Scientist: The target is Hcp, the needle protein of the bacterial type VI secretion system. Its sequence is: MSSFLAKLELDGEIYTVLSCNYRFQKKTDSTSKPTGETSGGEITLSIESNGKTDFVDWILSEDRNKDGKIIFYRRDMMSKLYEIKFEKAYCINFNETFSSSGSSPMQIEFTLVARTLKFNNKSIYKKNWNLS

The starting design is an 85-residue minibinder: DEVEEVTNTEVVERAPDGRPVWVALRRVARLRSGRQRHLPATMNISREGLRSLANPAERKRVIRRRARARAALQAEFLAERAAAQ

A model of the two together, with the target as the first chain:
Amino acid sequence: MSSFLAKLELDGEIYTVLSCNYRFQKKTDSTSKPTGETSGGEITLSIESNGKTDFVDWILSEDRNKDGKIIFYRRDMMSKLYEIKFEKAYCINFNETFSSSGSSPMQIEFTLVARTLKFNNKSIYKKNWNLS
Amino acid sequence: DEVEEVTNTEVVERAPDGRPVWVALRRVARLRSGRQRHLPATMNISREGLRSLANPAERKRVIRRRARARAALQAEFLAERAAAQ
């Protein structure tokens, strides 16, 4: 059972998260043998939009990255269950929808790829980008 | 119970010379009962707009035009929601 409330903190704003998906996988060759290379580290979010974050500018910039965090709350909504911090994240796609009915008039779905992901402040994923 | 889905394209922002730049993709599902349901719309860029994004001299203007088109589309849907109350 998963009925958790989640919030995104980005650019000084707090957004209601409607869905959060992330995945890691190991690449294989034509014989299905693992090659040792790990791919993924992408987080796909759907959020209620308020229009304050410029996702087009973020996605088009090769050097524009952002820090932020996703906070998941327990069912009682009084305490944190867990958080994901992302550092130096790039937006690699986004889509915005507009609805005249339903719970939210504007929603954004976007995917970020972060240099560093920290789960409850433990760094569990780093990419070796332009650092050496 | 969805029988088919139709997407209609509406231009929501044009360049000064009239070329389409930003469009709304409006989706309508036709149900087995014969009734129609309006699905959430999305805003997308035209082929001409994509070429302008690839041009550094034009990119900033195209992005700025998106903000204006988005604001207009947002106002439309907020008004429709208010009228349904």

How does it sit on the target?

Colleague: Every structure and binding verdict here is computed rather than measured. The binder's strand 4 lies alongside a target strand, with a backbone hydrogen bond from Ala41 to target Phe98. The binder's helix 2 supplies most other contacts, running from target Val56 and Leu60, across Glu96 and Phe98, to the loop around target Ser100.

Scientist: Should Arg59 to Tyr be considered a gain-of-binding variant?

Colleague: No, it is predicted to lose binding. Arg59, in helix 2, rests against target Leu60. Tyrosine might seem a reasonable partner for leucine, but the variant has no reliable placement on the target, so contacts cannot explain the loss.

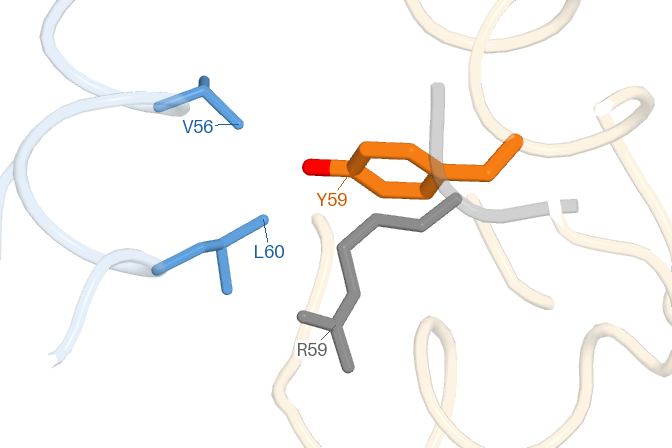
Arg59 to Tyr is overlaid on the earlier pose, with the old side chain gray, the new one orange, and target Val56 and Leu60 blue. Each close-up shows one of several predicted models, with close polar atoms joined by dashes; the text follows the consensus of the predictions, so the two can differ.

Scientist: Should I expect Glu80 to His to leave binding intact, or alter it?

Colleague: Alter it, for the worse, according to the prediction. Glu80, in helix 2, lies against target Ser100. No dependable bound structure emerges with histidine, whose ring may fit less easily beside that loop.

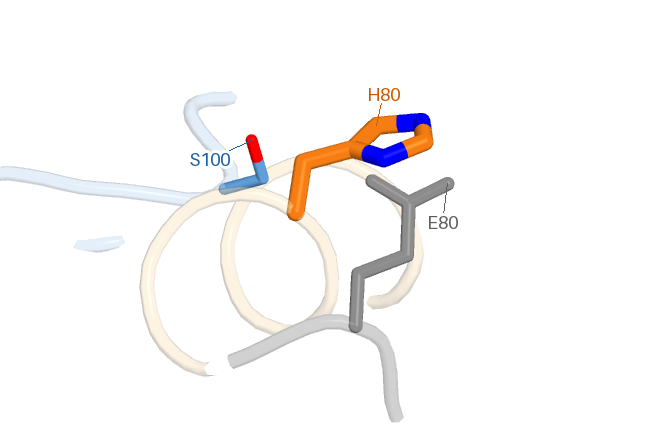
Glu80 to His is overlaid on the earlier pose beside target Ser100.

Scientist: How would you describe the impact of Met43 to Gly on binding?

Colleague: Negative, as modelled. Met43, in strand 4, only grazes target Glu96 and Phe98, yet the glycine variant's placement is uncertain. Glycine removes the side chain and frees the backbone, which could loosen the strand.

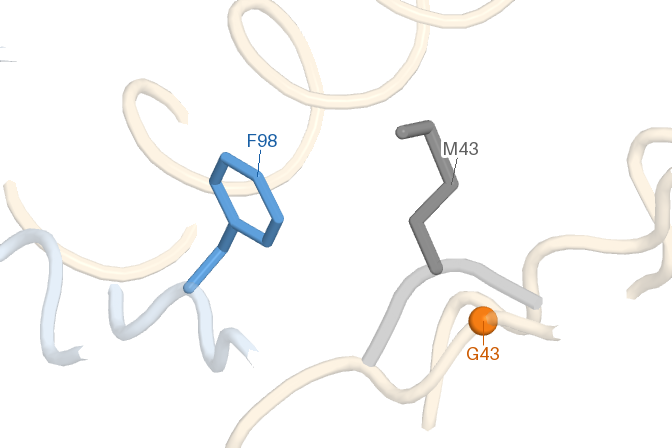
Met43 to Gly is overlaid on the earlier pose near target Phe98.

Scientist: Is it true that Asn44 to Ser would leave binding unaffected?

Colleague: No, predicted binding rises sharply, and this variant replaces the start as the incumbent, the best design so far. Asn44, in strand 4, has no steady target contact, whereas serine touches target Asn95. Nearby, binder Met43 gains a backbone hydrogen bond with target Glu96, while binder Ile45 and Arg47 meet target Phe94 and Ile59, respectively. Binder Pro40, Arg66 and Arg70 lose their respective contacts with target Ser99, Val56 and Ser49. The smaller side chain may let the strands pair more closely, outweighing those losses.

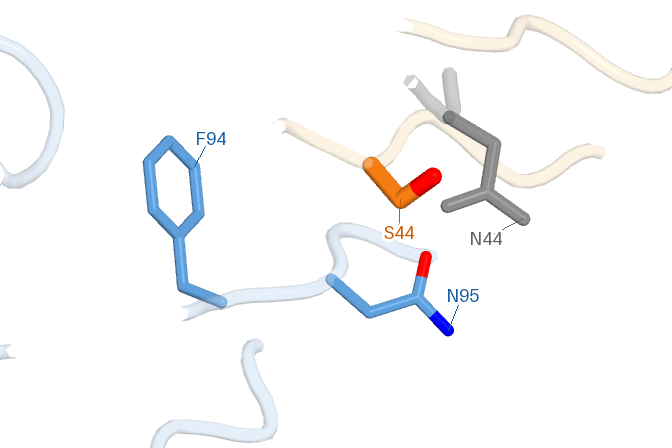
Asn44 to Ser is shown by target Phe94 and Asn95, with the old binder overlaid on the new pose.

Scientist: With Ser44 carried forward, does Ile45 to Asp count as a gain of binding?

Colleague: No, the predicted loss is large. Ile45, in strand 4, nestles against target Ile59 and Phe94 and hydrogen-bonds to the latter's backbone. The aspartate variant cannot be placed reliably, probably because burying a charge among these hydrophobic side chains is costly.

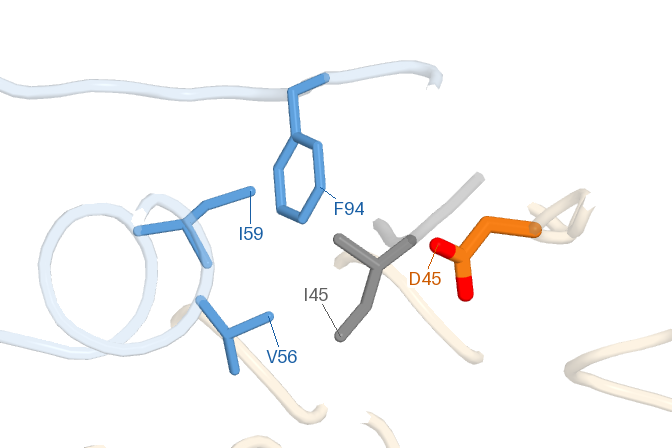
Ile45 to Asp is overlaid on the earlier pose with target Val56, Ile59 and Phe94.

Scientist: Would Ala41 to Tyr preserve binding, or shift it?

Colleague: Shift it, much for the worse, in the prediction. Ala41 pairs through its backbone with target Phe98, and with tyrosine the bound arrangement becomes uncertain. A large ring may hold the strands apart.

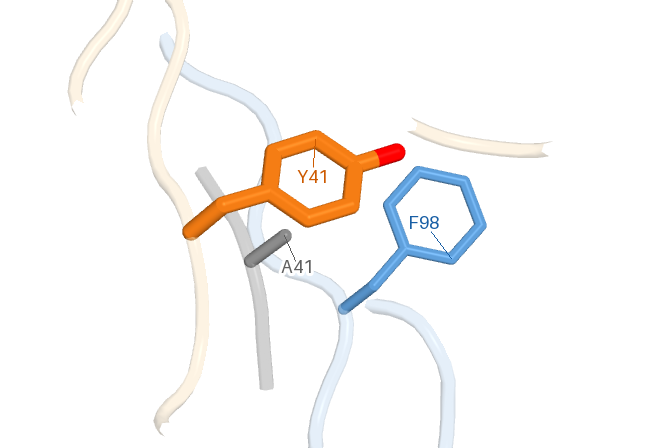
Ala41 to Tyr is shown beside target Phe98.

Scientist: What impact does Arg47 to Leu have?

Colleague: A negligible one on predicted binding, so the incumbent stays. Arg47, in helix 1, touches target Ile59 and Ile92, and leucine keeps only the Ile59 contact. That suggests neither the charge nor the reach to target Ile92 is essential.

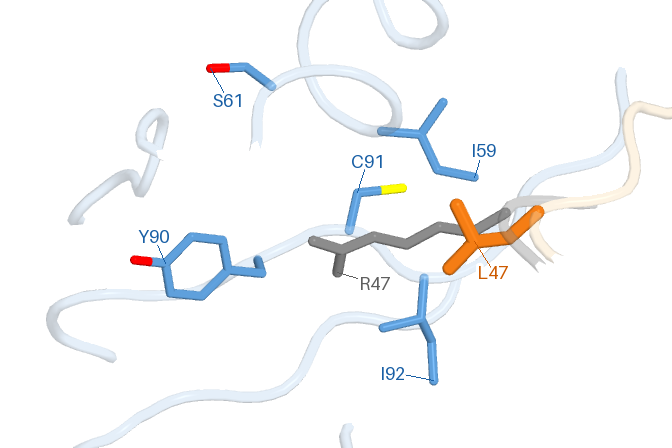
Arg47 to Leu is shown with target Ile59, Ser61, Tyr90, Cys91 and Ile92.

Scientist: Is binding unaffected by Glu80 to Gln?

Colleague: Yes, essentially, as computed, and the change is not kept. The contact with target Ser100 fades. Binder Ile45 picks up target Val56 and binder Arg81 picks up target Ser99, while binder Arg66 leaves target Phe94. Since neutral glutamine is tolerated, lost charge alone is unlikely to explain the histidine result.

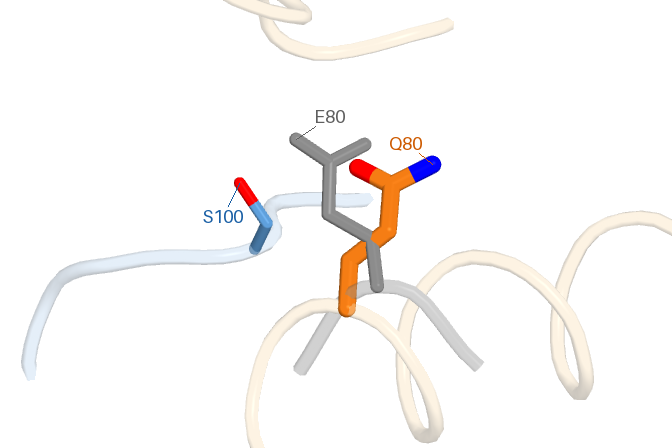
Glu80 to Gln is shown beside target Ser100.

Scientist: Should Leu73 to Lys be considered a gain-of-binding variant?

Colleague: No, predicted binding falls steeply. Leu73, in helix 2, sits against the ring of target Phe98. Lysine yields no trustworthy complex, plausibly because it brings a charge to a surface that suits a hydrocarbon.

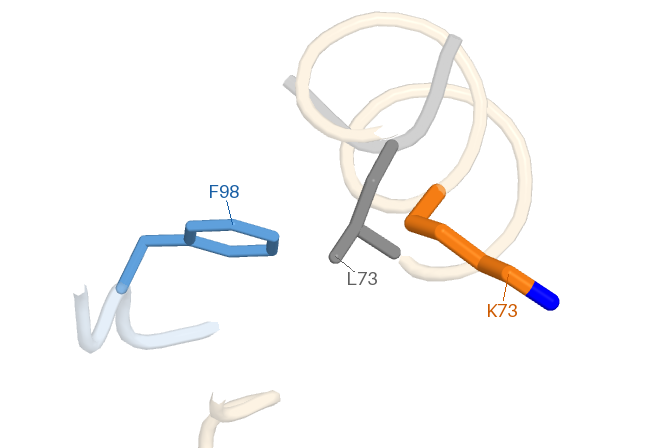
Leu73 to Lys is shown with target Phe98.

Scientist: Should I expect Arg70 to Gln to leave binding intact, or alter it?

Colleague: Expect it to be far worse. In the incumbent, Arg70 extends from helix 2 along target Glu96, Phe98 and Met106, forming a salt bridge with the glutamate. The variant's placement is unresolved, but shorter, neutral glutamine cannot form that bridge and probably covers less of the nonpolar surface.

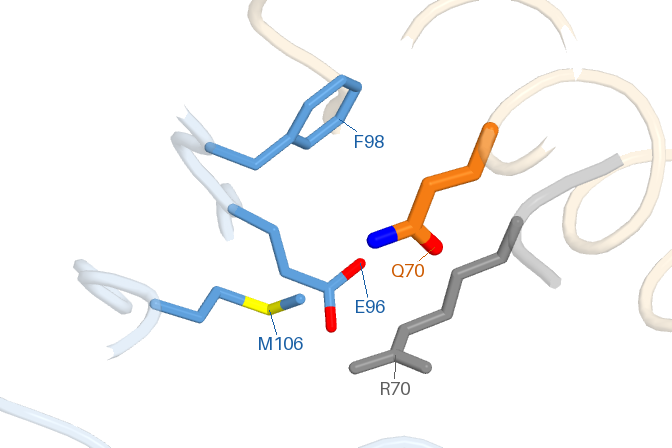
Arg70 to Gln is shown with target Glu96, Phe98 and Met106.

Scientist: How would you describe the impact of Ile63 to Trp?

Colleague: Strongly negative, by the prediction. Ile63, in helix 2, fits against Val56 and Leu60 on the target's helix. Tryptophan is also hydrophobic, but gives no convincing fit, suggesting too little room for its double ring.

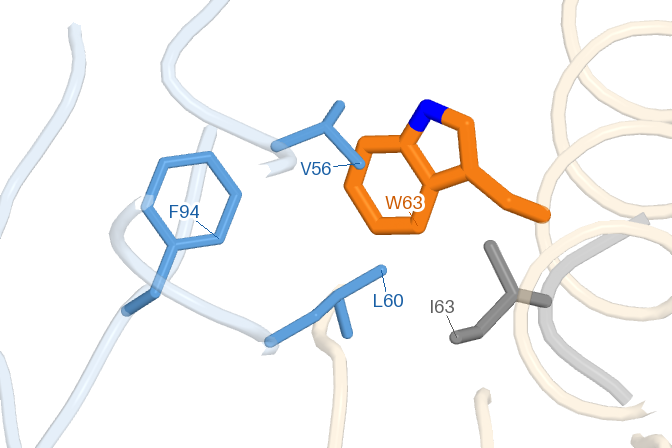
Ile63 to Trp is shown with target Val56, Leu60 and Phe94.

Scientist: Is it true that Arg70 to Lys would leave binding unaffected?

Colleague: No, predicted binding drops. Lysine keeps the salt bridge to target Glu96 and the contact with Phe98, but misses Met106. Binder Arg81 loses hydrogen bonds to the backbone of target Ser101 and Gly102, and binder Arg66 leaves target Phe94, although binder Arg47 gains a bond to the backbone of target Glu62. Charge alone apparently does not replace arginine's reach and flat tip.

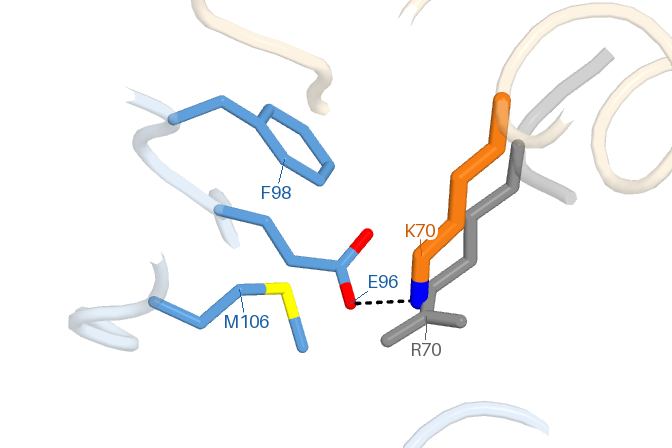
Arg70 to Lys is shown beside target Glu96, Phe98 and Met106.

Scientist: Does Arg70 to Met gain binding?

Colleague: No, it is modelled as losing binding. Methionine retains only the contact with target Phe98, and binder Ser44 slips off target Asn95. Lysine and methionine both fare less badly than glutamine, so arginine may be doing two useful jobs, pairing charges and covering nonpolar surface.

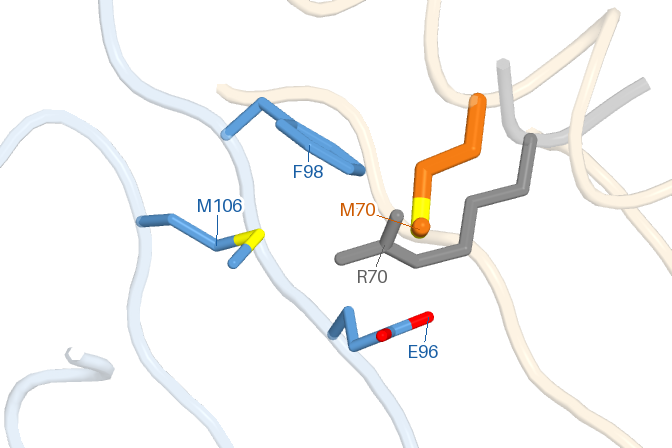
Arg70 to Met is shown near target Glu96, Phe98 and Met106.

Scientist: Would Ala41 to Leu leave binding intact, or shift it?

Colleague: Predicted binding shifts far downward. Where alanine pairs with the backbone of target Phe98, leucine leaves the complex ill defined. Together with tyrosine, this points to a size limit at this strand position.

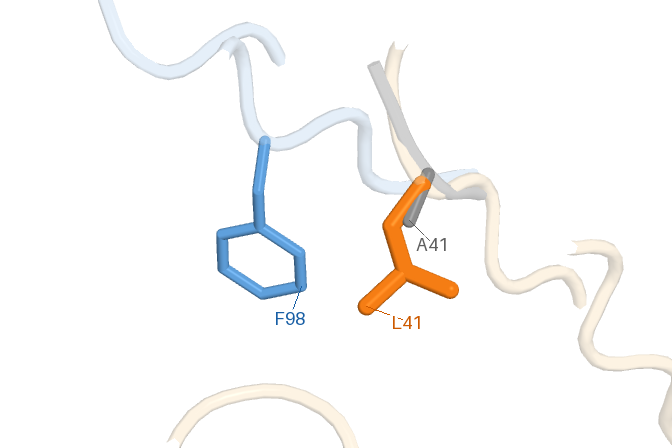
Ala41 to Leu is shown beside target Phe98.

Scientist: What is the impact of Leu50 to Phe?

Colleague: Positive for predicted binding, and Phe50 joins Ser44 in the incumbent. Both the old and new side chains reach from helix 1 to target Leu60. Binder Ile45 now meets that leucine too, while binder Ser44 and Arg66 lose touch with target Asn95 and Phe94, respectively. The broader ring may fill out the hydrophobic cluster on the target's helix.

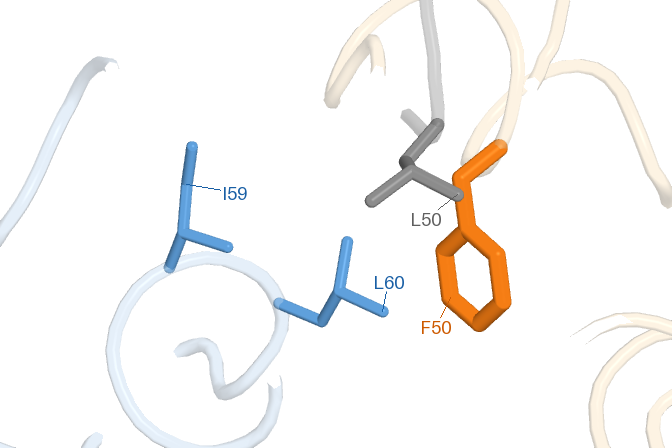
Leu50 to Phe is shown with target Ile59 and Leu60.

Scientist: On that incumbent, would Arg66 to Lys leave binding unaffected?

Colleague: No, binding is expected to drop. Arg66, in helix 2, forms a salt bridge with target Glu96. Lysine loses it and merely brushes target Val56, and binder Met43 comes away from target Phe98. Despite its matching charge, lysine may lack the length or geometry for the bridge.

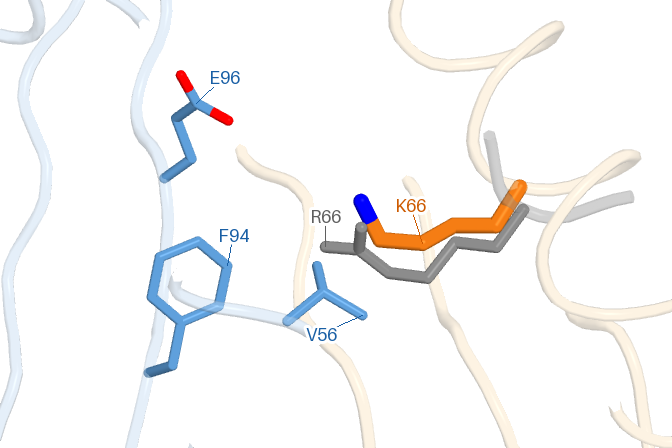
Arg66 to Lys is shown with target Val56, Phe94 and Glu96.

Scientist: Should Gln74 to Leu be considered a gain-of-binding variant?

Colleague: Yes, it gains predicted binding and becomes the incumbent. Gln74, in helix 2, touches only target Phe98, while leucine also reaches target Gly51 and Met106. Binder Ala41 now rests against target Phe98, and binder Arg66 adds a salt bridge to target Asp54 and a contact with Val56. Replacing a polar amide with a hydrocarbon probably suits this greasy patch and helps seat the helix.

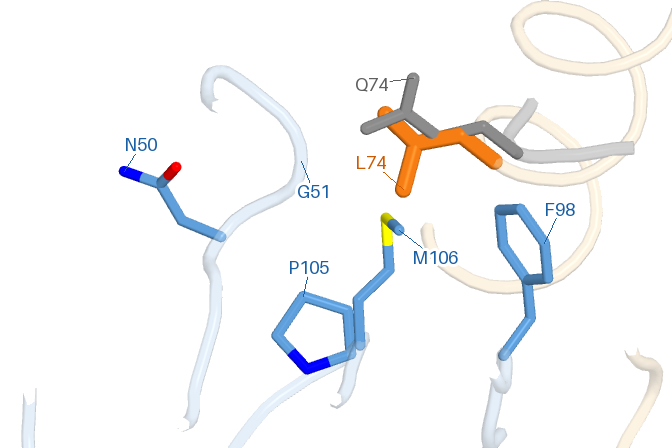
Gln74 to Leu is shown with target Asn50, Gly51, Phe98, Pro105 and Met106.

Scientist: With Leu74 in place, should I expect Arg66 to Tyr to preserve binding, or alter it?

Colleague: Alter it, for the worse, as modelled. Tyrosine keeps the contact with target Val56, but trades salt bridges with target Asp54 and Glu96 for a hydrogen bond to Glu96. Binder Arg70 also loses its bonds to the backbone of target Gly51 and Thr53, and binder Ala41 its packing against target Phe98. A neutral hydroxyl seems a poor substitute for arginine between these acids.

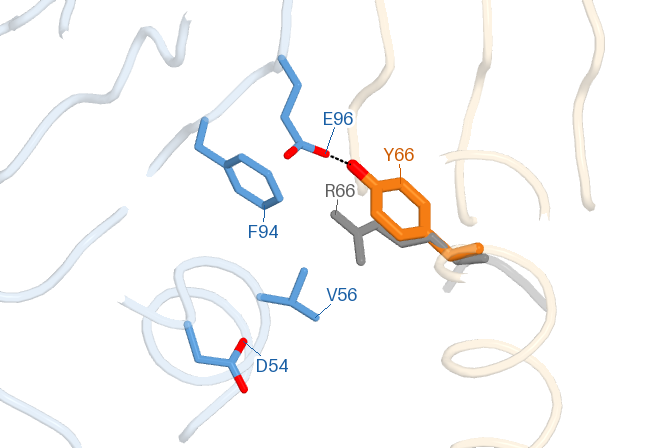
Arg66 to Tyr is shown with target Asp54, Val56, Phe94 and Glu96.

Scientist: How would you describe the impact of Pro40 to Leu?

Colleague: Negative in the prediction, so proline stays. Pro40, in the loop before strand 4, skims target Thr97, Phe98 and Ser99. Leucine settles against target Thr97, and binder Leu39 gains backbone hydrogen bonds with target Ser100, but binder Met43 loses its contact with target Phe98. These mixed contacts do not clearly explain the trial, though proline's rigidity may matter.

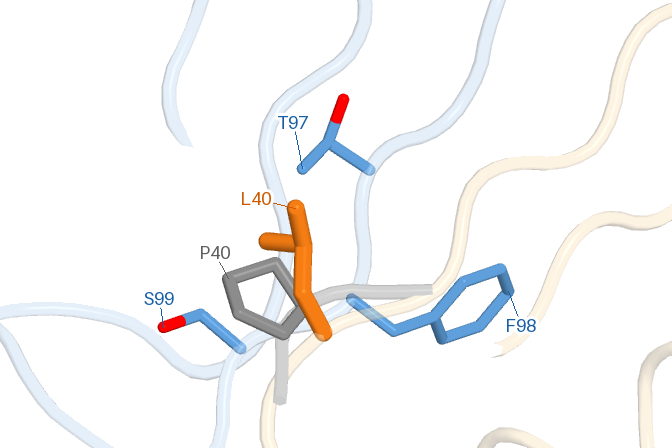
Pro40 to Leu is shown with target Thr97, Phe98 and Ser99.

Scientist: Which design ranks best overall?

Colleague: The one combining Asn44 to Ser, Leu50 to Phe and Gln74 to Leu. It has a confidently modelled interface and is predicted to bind far better than the start. Its sequence is: DEVEEVTNTEVVERAPDGRPVWVALRRVARLRSGRQRHLPATMSISREGFRSLANPAERKRVIRRRARARAALLAEFLAERAAAQ

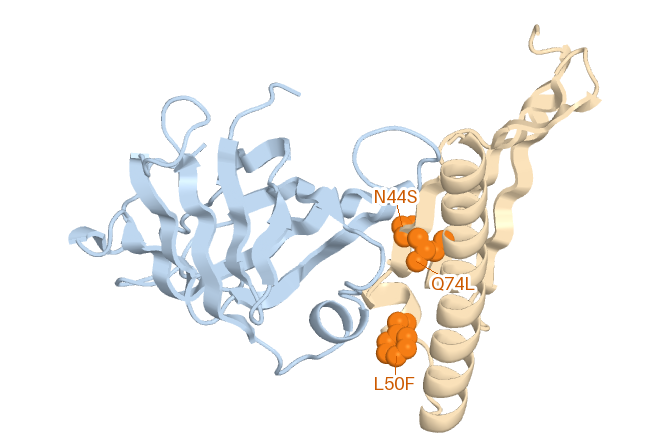
The whole final complex is shown with the target pale blue, the binder pale orange, and side chains that differ from the start as orange spheres.

Scientist: What does this target want from a binder?

Colleague: The predictions favor a binder strand whose backbone pairs with target Glu96 and Phe98 through Met43 and Ala41. Along it, they prefer small side chains at 41 and 44, with proline at 40 leading in.

They also favor well-fitted hydrophobic side chains on two patches. Binder Ile45, Phe50 and Ile63 gather around target Leu60, while binder Leu73, Leu74 and Phe77 surround target Phe98. Between the patches, arginines at binder positions 66 and 70 bridge to target Asp54 and Glu96, and even lysine falls short at either. Binder Arg81 hydrogen-bonds to the backbone of the target's serine-rich loop, though no trial tests it or Phe77.

There is some latitude at the edges, where the binder tolerates leucine at 47 and glutamine at 80, but not histidine at 80 or tyrosine at 59. The predictions also weigh against glycine at 43, and most heavily against bulk at 41 or 63, charge at 45 or 73, and a short, neutral, polar side chain at 70.